A binder to this site on an adenylate cyclase from Crocinitomicaceae faces mixed chemistry: glutamate-rich strands, which are costly to strip of water, run beside exposed aliphatic and aromatic side chains. All structures here are computed, and the effect of each mutation is judged from the predicted interface, not from measurement.

Target: MGVEIERKFLVKEELWNKVRPESGTRILQGYILSSPETVVRVRVHGEKGRITIKGKTQGVSRSEFEYAIPKADAEEMLKEFCEAKIIKVRYELKIDRFVWEVDEFESPKKGLILAEIELTNENEEFAHPEWLGKEVSHLPEYYNVNMI

Starting minibinder: REYRILEAGSPEGAQFAIDILEAERDRYREYAEEDPEGRDDYLQMADILERVAQILRRIAEEQ

The predicted pose of the binder on its target:
């Protein structure tokens, strides 16, 4: 069972615009079911579809599994089974040994830009690019499920 | 109940995902019987979960 450790930040748009990669990847994501017992999430990431199913949290763990699905099936599920969608473009930027994922949202909050970095442990140090703003890792309003 | 994290694309992972979807479908059918005010919404969710499970089953059979 893997544990993902990530930190999430707001982004200073004018500084980010100076370093944004030329292209990013479109991501559409929606929740078919989002409850304390079960999460069913569908995502289109570029040309790839994926469905994620999460079970109930027990203690410090929660069963998760992801299944690759054809893009067309993921698009159908998003269109027919999800009332609201997150629509964003993801850019990847390497700084030192870390890859930052910077998401520019079109929906639900057009203009929102969030940056994420995945860490191998909680105390890992990383350079703070000048375009980083306030850390929002623990603010529920910036969880994907809470935006829609 | 015991859940496992399995990698995407495995036959075991697909069936486990289908099992979870069908269990949740059944739970929503129970909610519909227990709560008349929410009946239509619960049955709609159950139908959606069943259709998602059917799509996953088709995909797993084609892989």

The binder has one strand and two helices. Initially its strand meets target E64 to Y67, helix 1 lies on target L33, T38, I53, F65 and Y67, and helix 2 reaches target I32, D73, M77 and F81. Mutations are always in the binder, and each step is compared with the parent, the best design so far.

Step 1, E7→R + L21→W + E24→I, gives a large predicted loss. In the parent, strand residue E7 grazes target E66, while in helix 1, L21 packs on target I53 and E24 hydrogen-bonds to target T38. Tryptophan may crowd the site and isoleucine cannot make that bond, but the variant has no reliable pose to check.

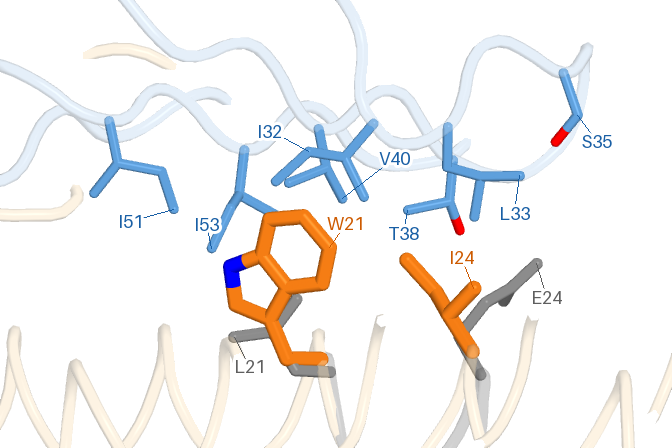
L21→W + E24→I overlaid on the parent's pose near target L33, T38 and I53, with old side chains gray, new ones orange and target residues blue. Each close-up shows one of several predicted models, with close polar atoms joined by dashes; the text counts only contacts that most of the models share.

Step 2, L56→W, is disfavored by the calculation. L56 in helix 2 rests against target Y67, and the variant cannot be docked with confidence. The rigid indole is probably too large for this space.

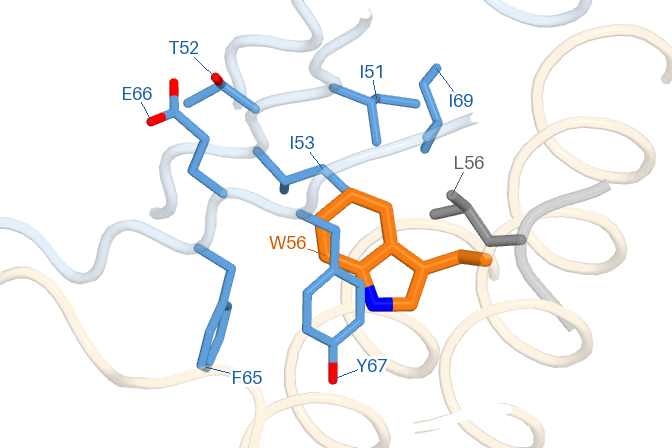
L56→W beside target I51, Y67 and I69.

In step 3, A17→V + I48→M + I55→E produces a predicted loss. The original residues contact target F65, F81 and M77, respectively, and the new placement is uncertain. A carboxylate against target M77 is a plausible cost, though its effect is not isolated.

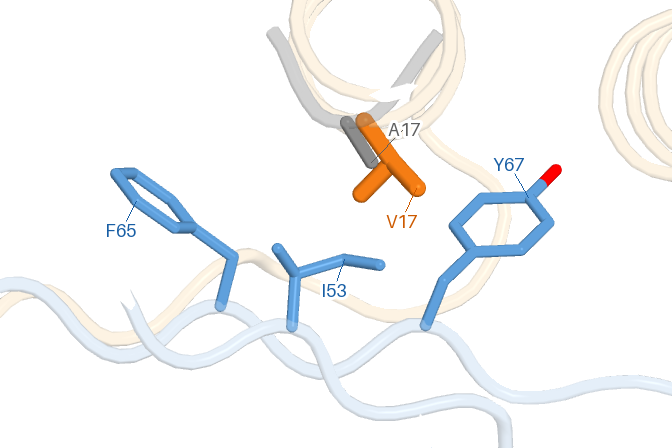
A17→V with target I53, F65 and Y67.

Step 4, Y3→L, leaves the prediction essentially unchanged. Neither side chain makes a steady contact from this strand position, and although binder A17 picks up target I53, the parent stays.

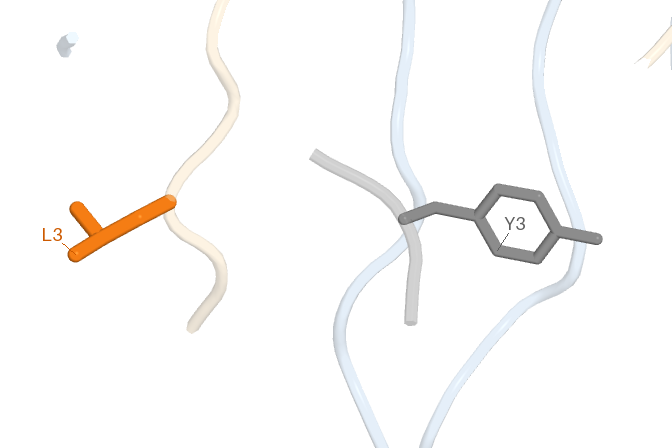
Y3→L, with the old binder laid onto the new pose and no target residue near enough to draw.

For step 5, A17→R + L56→F + Q63→H, the calculation returns a large loss. A17 and L56 lie against target F65 and Y67, whereas terminal Q63 has no lasting partner. No dependable pose emerges; a buried charge at 17 or a ring at 56 could each disturb this nonpolar patch.

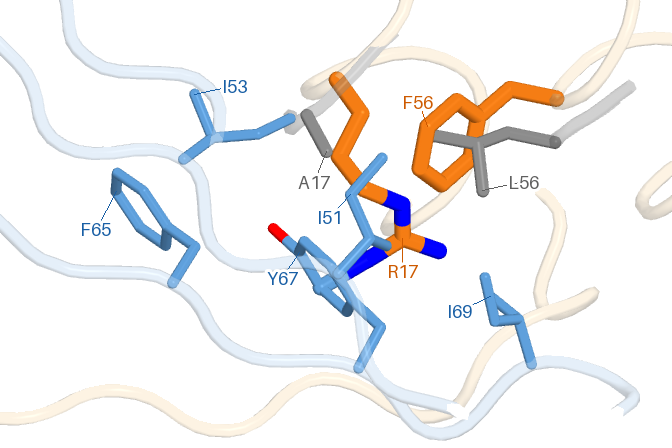
L56→F + A17→R among target I53, F65 and Y67.

Step 6, E7→Q + A17→V + E24→K, is strongly disfavored and leaves the binding mode unresolved. Lysine cannot accept a hydrogen bond from target T38 as E24 can, but valine's branching beside target F65 might also contribute.

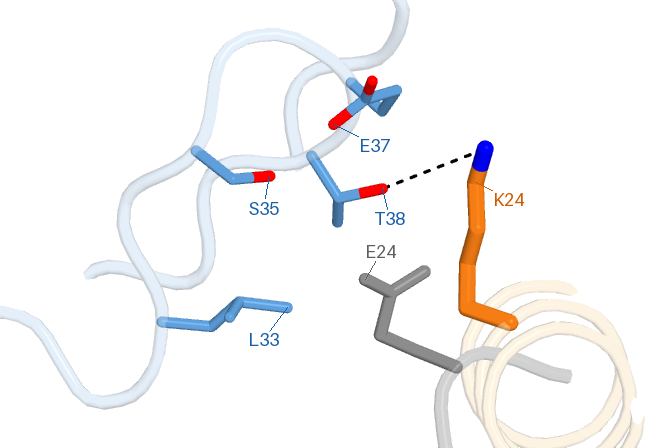
E24→K near target L33, E37 and T38.

Step 7, I5→E, yields a large predicted gain and becomes the parent. I5 packs on target M1 and E64 from the strand, and E5 retains only E64, close to a like charge. Binder M45 shifts from target I32 to L33, and binder A17 leaves target F65. These contacts do not explain the gain, which comes despite apparent repulsion.

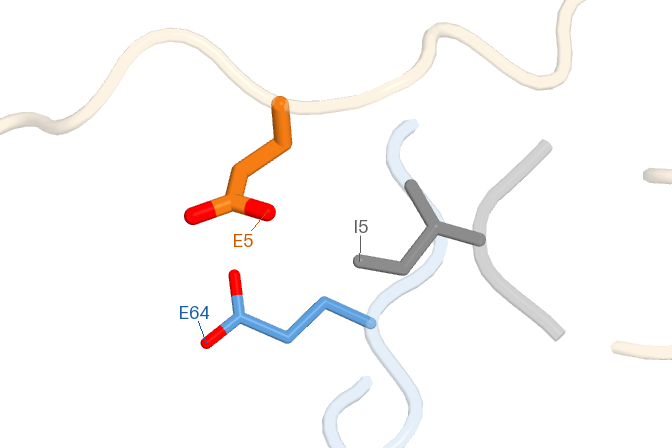
I5→E beside target E64, with the old binder laid onto the new pose.

Step 8, E5→H + F16→Y + Y28→L, brings a large predicted loss. H5 still touches target E64 without the like charge, and Y16 keeps target F65, but the shorter L28 no longer reaches target L33. Binder G13 and A14 gain backbone hydrogen bonds to target Y67, while binder L21, V52 and I59 lose target V40, F81 and P70. Weakened helix packing may outweigh the new bonds.

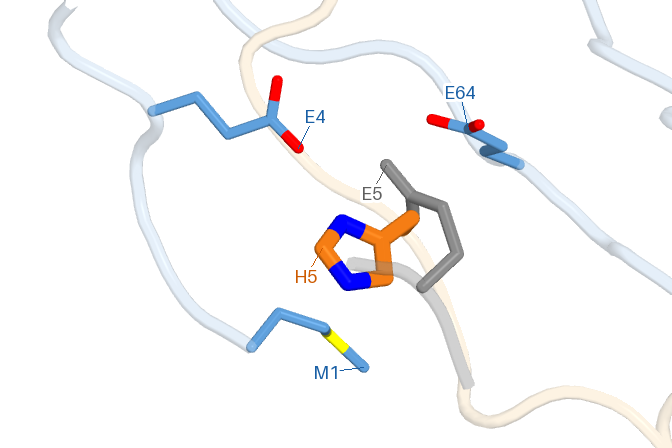
E5→H with target M1, E4 and E64.

In step 9, A17→G + M45→F + R51→S is heavily disfavored. G17 only brushes target I53 and F65. In helix 2, F45 gives up methionine's contact with target L33, while S51 still touches target F81. The lost packing and glycine's tendency to loosen a helix are both possible causes.

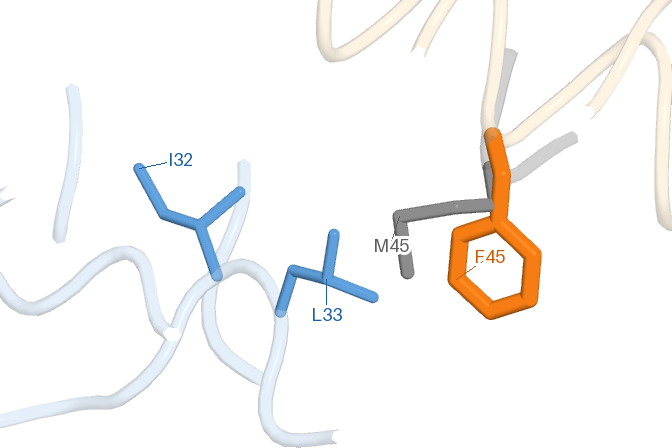
M45→F near target I32 and L33.

Step 10, A8→I + R51→N + L56→M, is neutral in the calculation and is not kept. Position 8 in the strand trades target F65 for Y67, N51 stays on target F81, and M56 preserves leucine's contacts with target I51 and Y67. Flexible methionine appears to fit where the aromatic residues tried earlier may not.

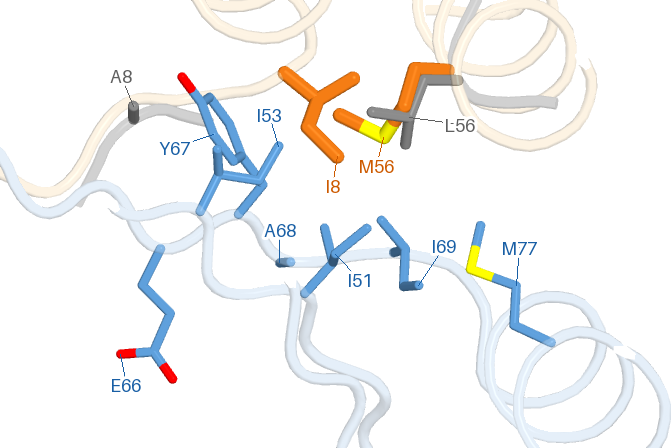
L56→M + A8→I among target I51, E66, Y67 and I69.

Step 11, E2→R + A17→M + M45→Q, is favored, and all three mutations carry forward. Where A17 only grazes target I53, M17 extends across target I51, T52, I53, F65 and Y67, although binder I20 loses F65. Q45 keeps target L33 and adds a hydrogen bond to the backbone of target I32. Position 2, previously unengaged, brings a positive charge into light contact with target E4 and E64. Each is chemically reasonable, and a long, unbranched, nonpolar chain at 17 offers reach that valine and glycine lack without arginine's charge, but the credit cannot be divided.

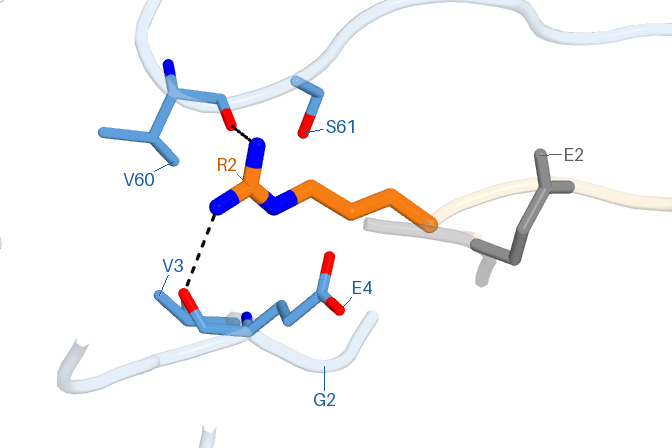
E2→R near target E4, V60 and S61, with the old binder laid onto the new pose.

With step 12, R4→F + E24→Q + I48→Y, the prediction holds level and the parent is retained. Strand position 4 goes from glancing contacts to a backbone hydrogen bond with target E64. Q24 maintains the bond to target T38, suggesting that it needs no charge, and Y48 takes over isoleucine's packing on target F81.

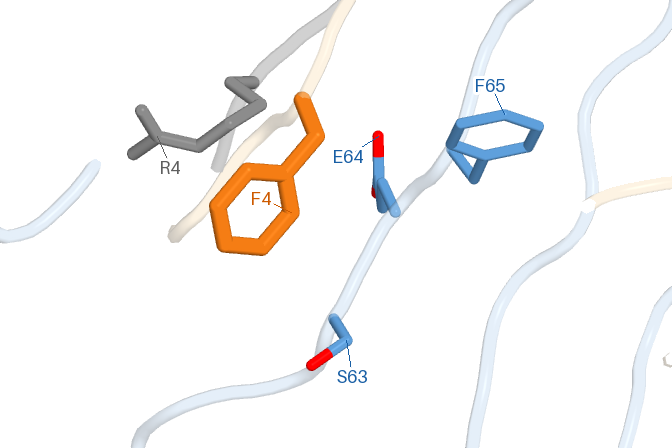
R4→F alongside target S63, E64 and F65.

Step 13, S10→G + G13→V + I48→Y, gives a predicted gain and supplies the new parent. Loop position 10 remains at the fringe of target Y67, and Y48 stays on target F81. V13 in helix 1 packs on target F65, a contact glycine lacks. Binder Y3 gains target V3 and V60 and a backbone bond to target R62, while binder L6 loses F65. Because I48→Y also appears in a neutral step, the other mutations seem likelier contributors, though neither is tested alone.

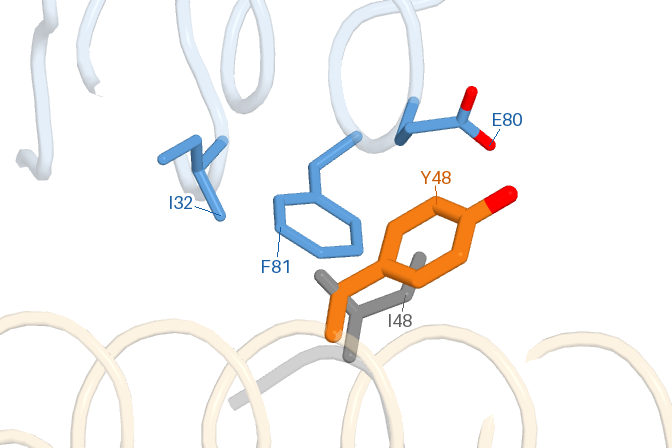
I48→Y with target I32, E80 and F81.

Step 14, R4→F + E24→Q + E33→R, makes no appreciable difference to the prediction and is set aside. Q24 again holds target T38, and helix 1 position 33 stays clear of the target. F4 forfeits arginine's salt bridges with target E4 and E64 and its backbone bond to target G2. The contacts do not show why this costs so little.

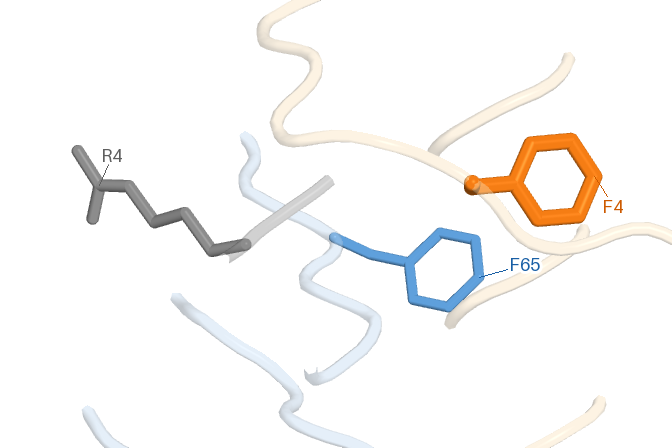
R4→F near target F65, with the old binder laid onto the new pose.

In step 15, A8→V registers as neither gain nor loss, so alanine remains. Both residues skim target E66, and valine also brushes target R50, apparently burying too little surface to matter.

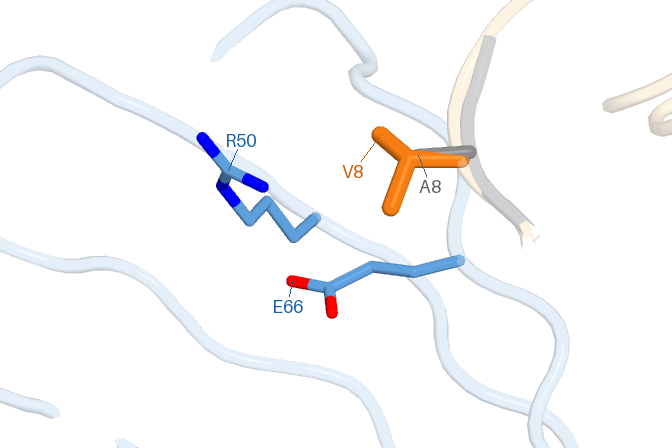
A8→V next to target R50 and E66.

Step 16, E7→K + G10→L + L21→P, results in a large predicted loss. In the parent, E7 pairs through its backbone with target E64 and E66, G10 lies near target Y67, and L21 packs on target V40 and I53. The variant has no trustworthy pose. Proline in the middle of helix 1 is a likely culprit, since it removes a backbone hydrogen-bond donor along with leucine's packing, but the other mutations cannot be excluded.

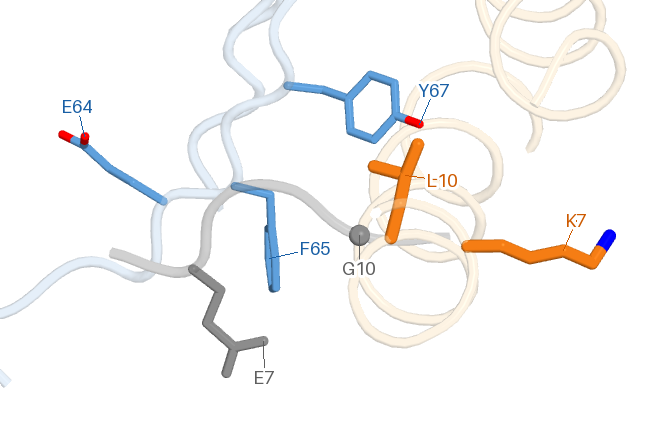
E7→K + G10→L overlaid on the parent's pose near target E64, F65 and Y67.

The best design comes from step 13 and carries E2→R + I5→E + S10→G + G13→V + A17→M + M45→Q + I48→Y. Its interface is confidently modelled and strongly favored over the start.

Best design: RRYRELEAGGPEVAQFMIDILEAERDRYREYAEEDPEGRDDYLQQADYLERVAQILRRIAEEQ

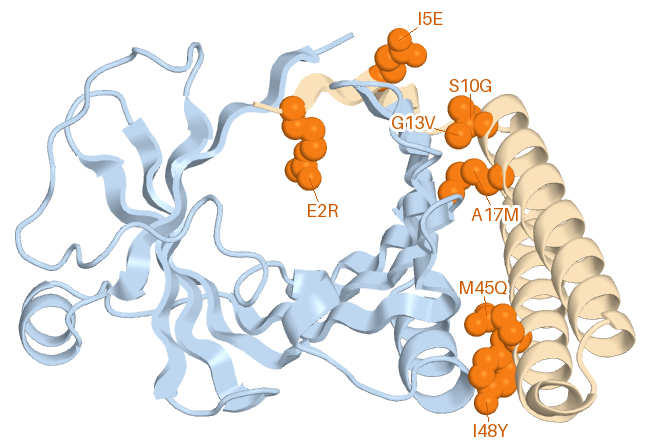
The whole final complex, with the target pale blue, the binder pale orange and side chains changed from the start as orange spheres.

For this target, the predictions favor a binder strand that pairs through its backbone with target G2, E4 and the stretch from V60 to E66. Binder R2 and R4 complement the nearby glutamates, although R4 appears replaceable. Glutamate is favored over isoleucine at binder position 5, the only gain traced to a single mutation, so charge matching alone is a poor guide.

The favored helix 1 covers target V40, I53, F65 and Y67 with nonpolar V13, F16, M17, I20 and L21. It also offers target T38 a glutamate or glutamine from position 24, and reaches target L33 with Y28. In helix 2, Q45 bonds to the backbone of target I32; Y48, V52 and I55 cover target F81; leucine or methionine at 56 meets target Y67; and R58 pairs with target D73.

The calculation disfavors tryptophan at binder position 56. On weaker evidence from combined mutations, it also argues against phenylalanine at 45 or 56; glycine, valine or arginine at 17; tryptophan or proline at 21; isoleucine or lysine at 24; leucine at 28; and glutamate at 55.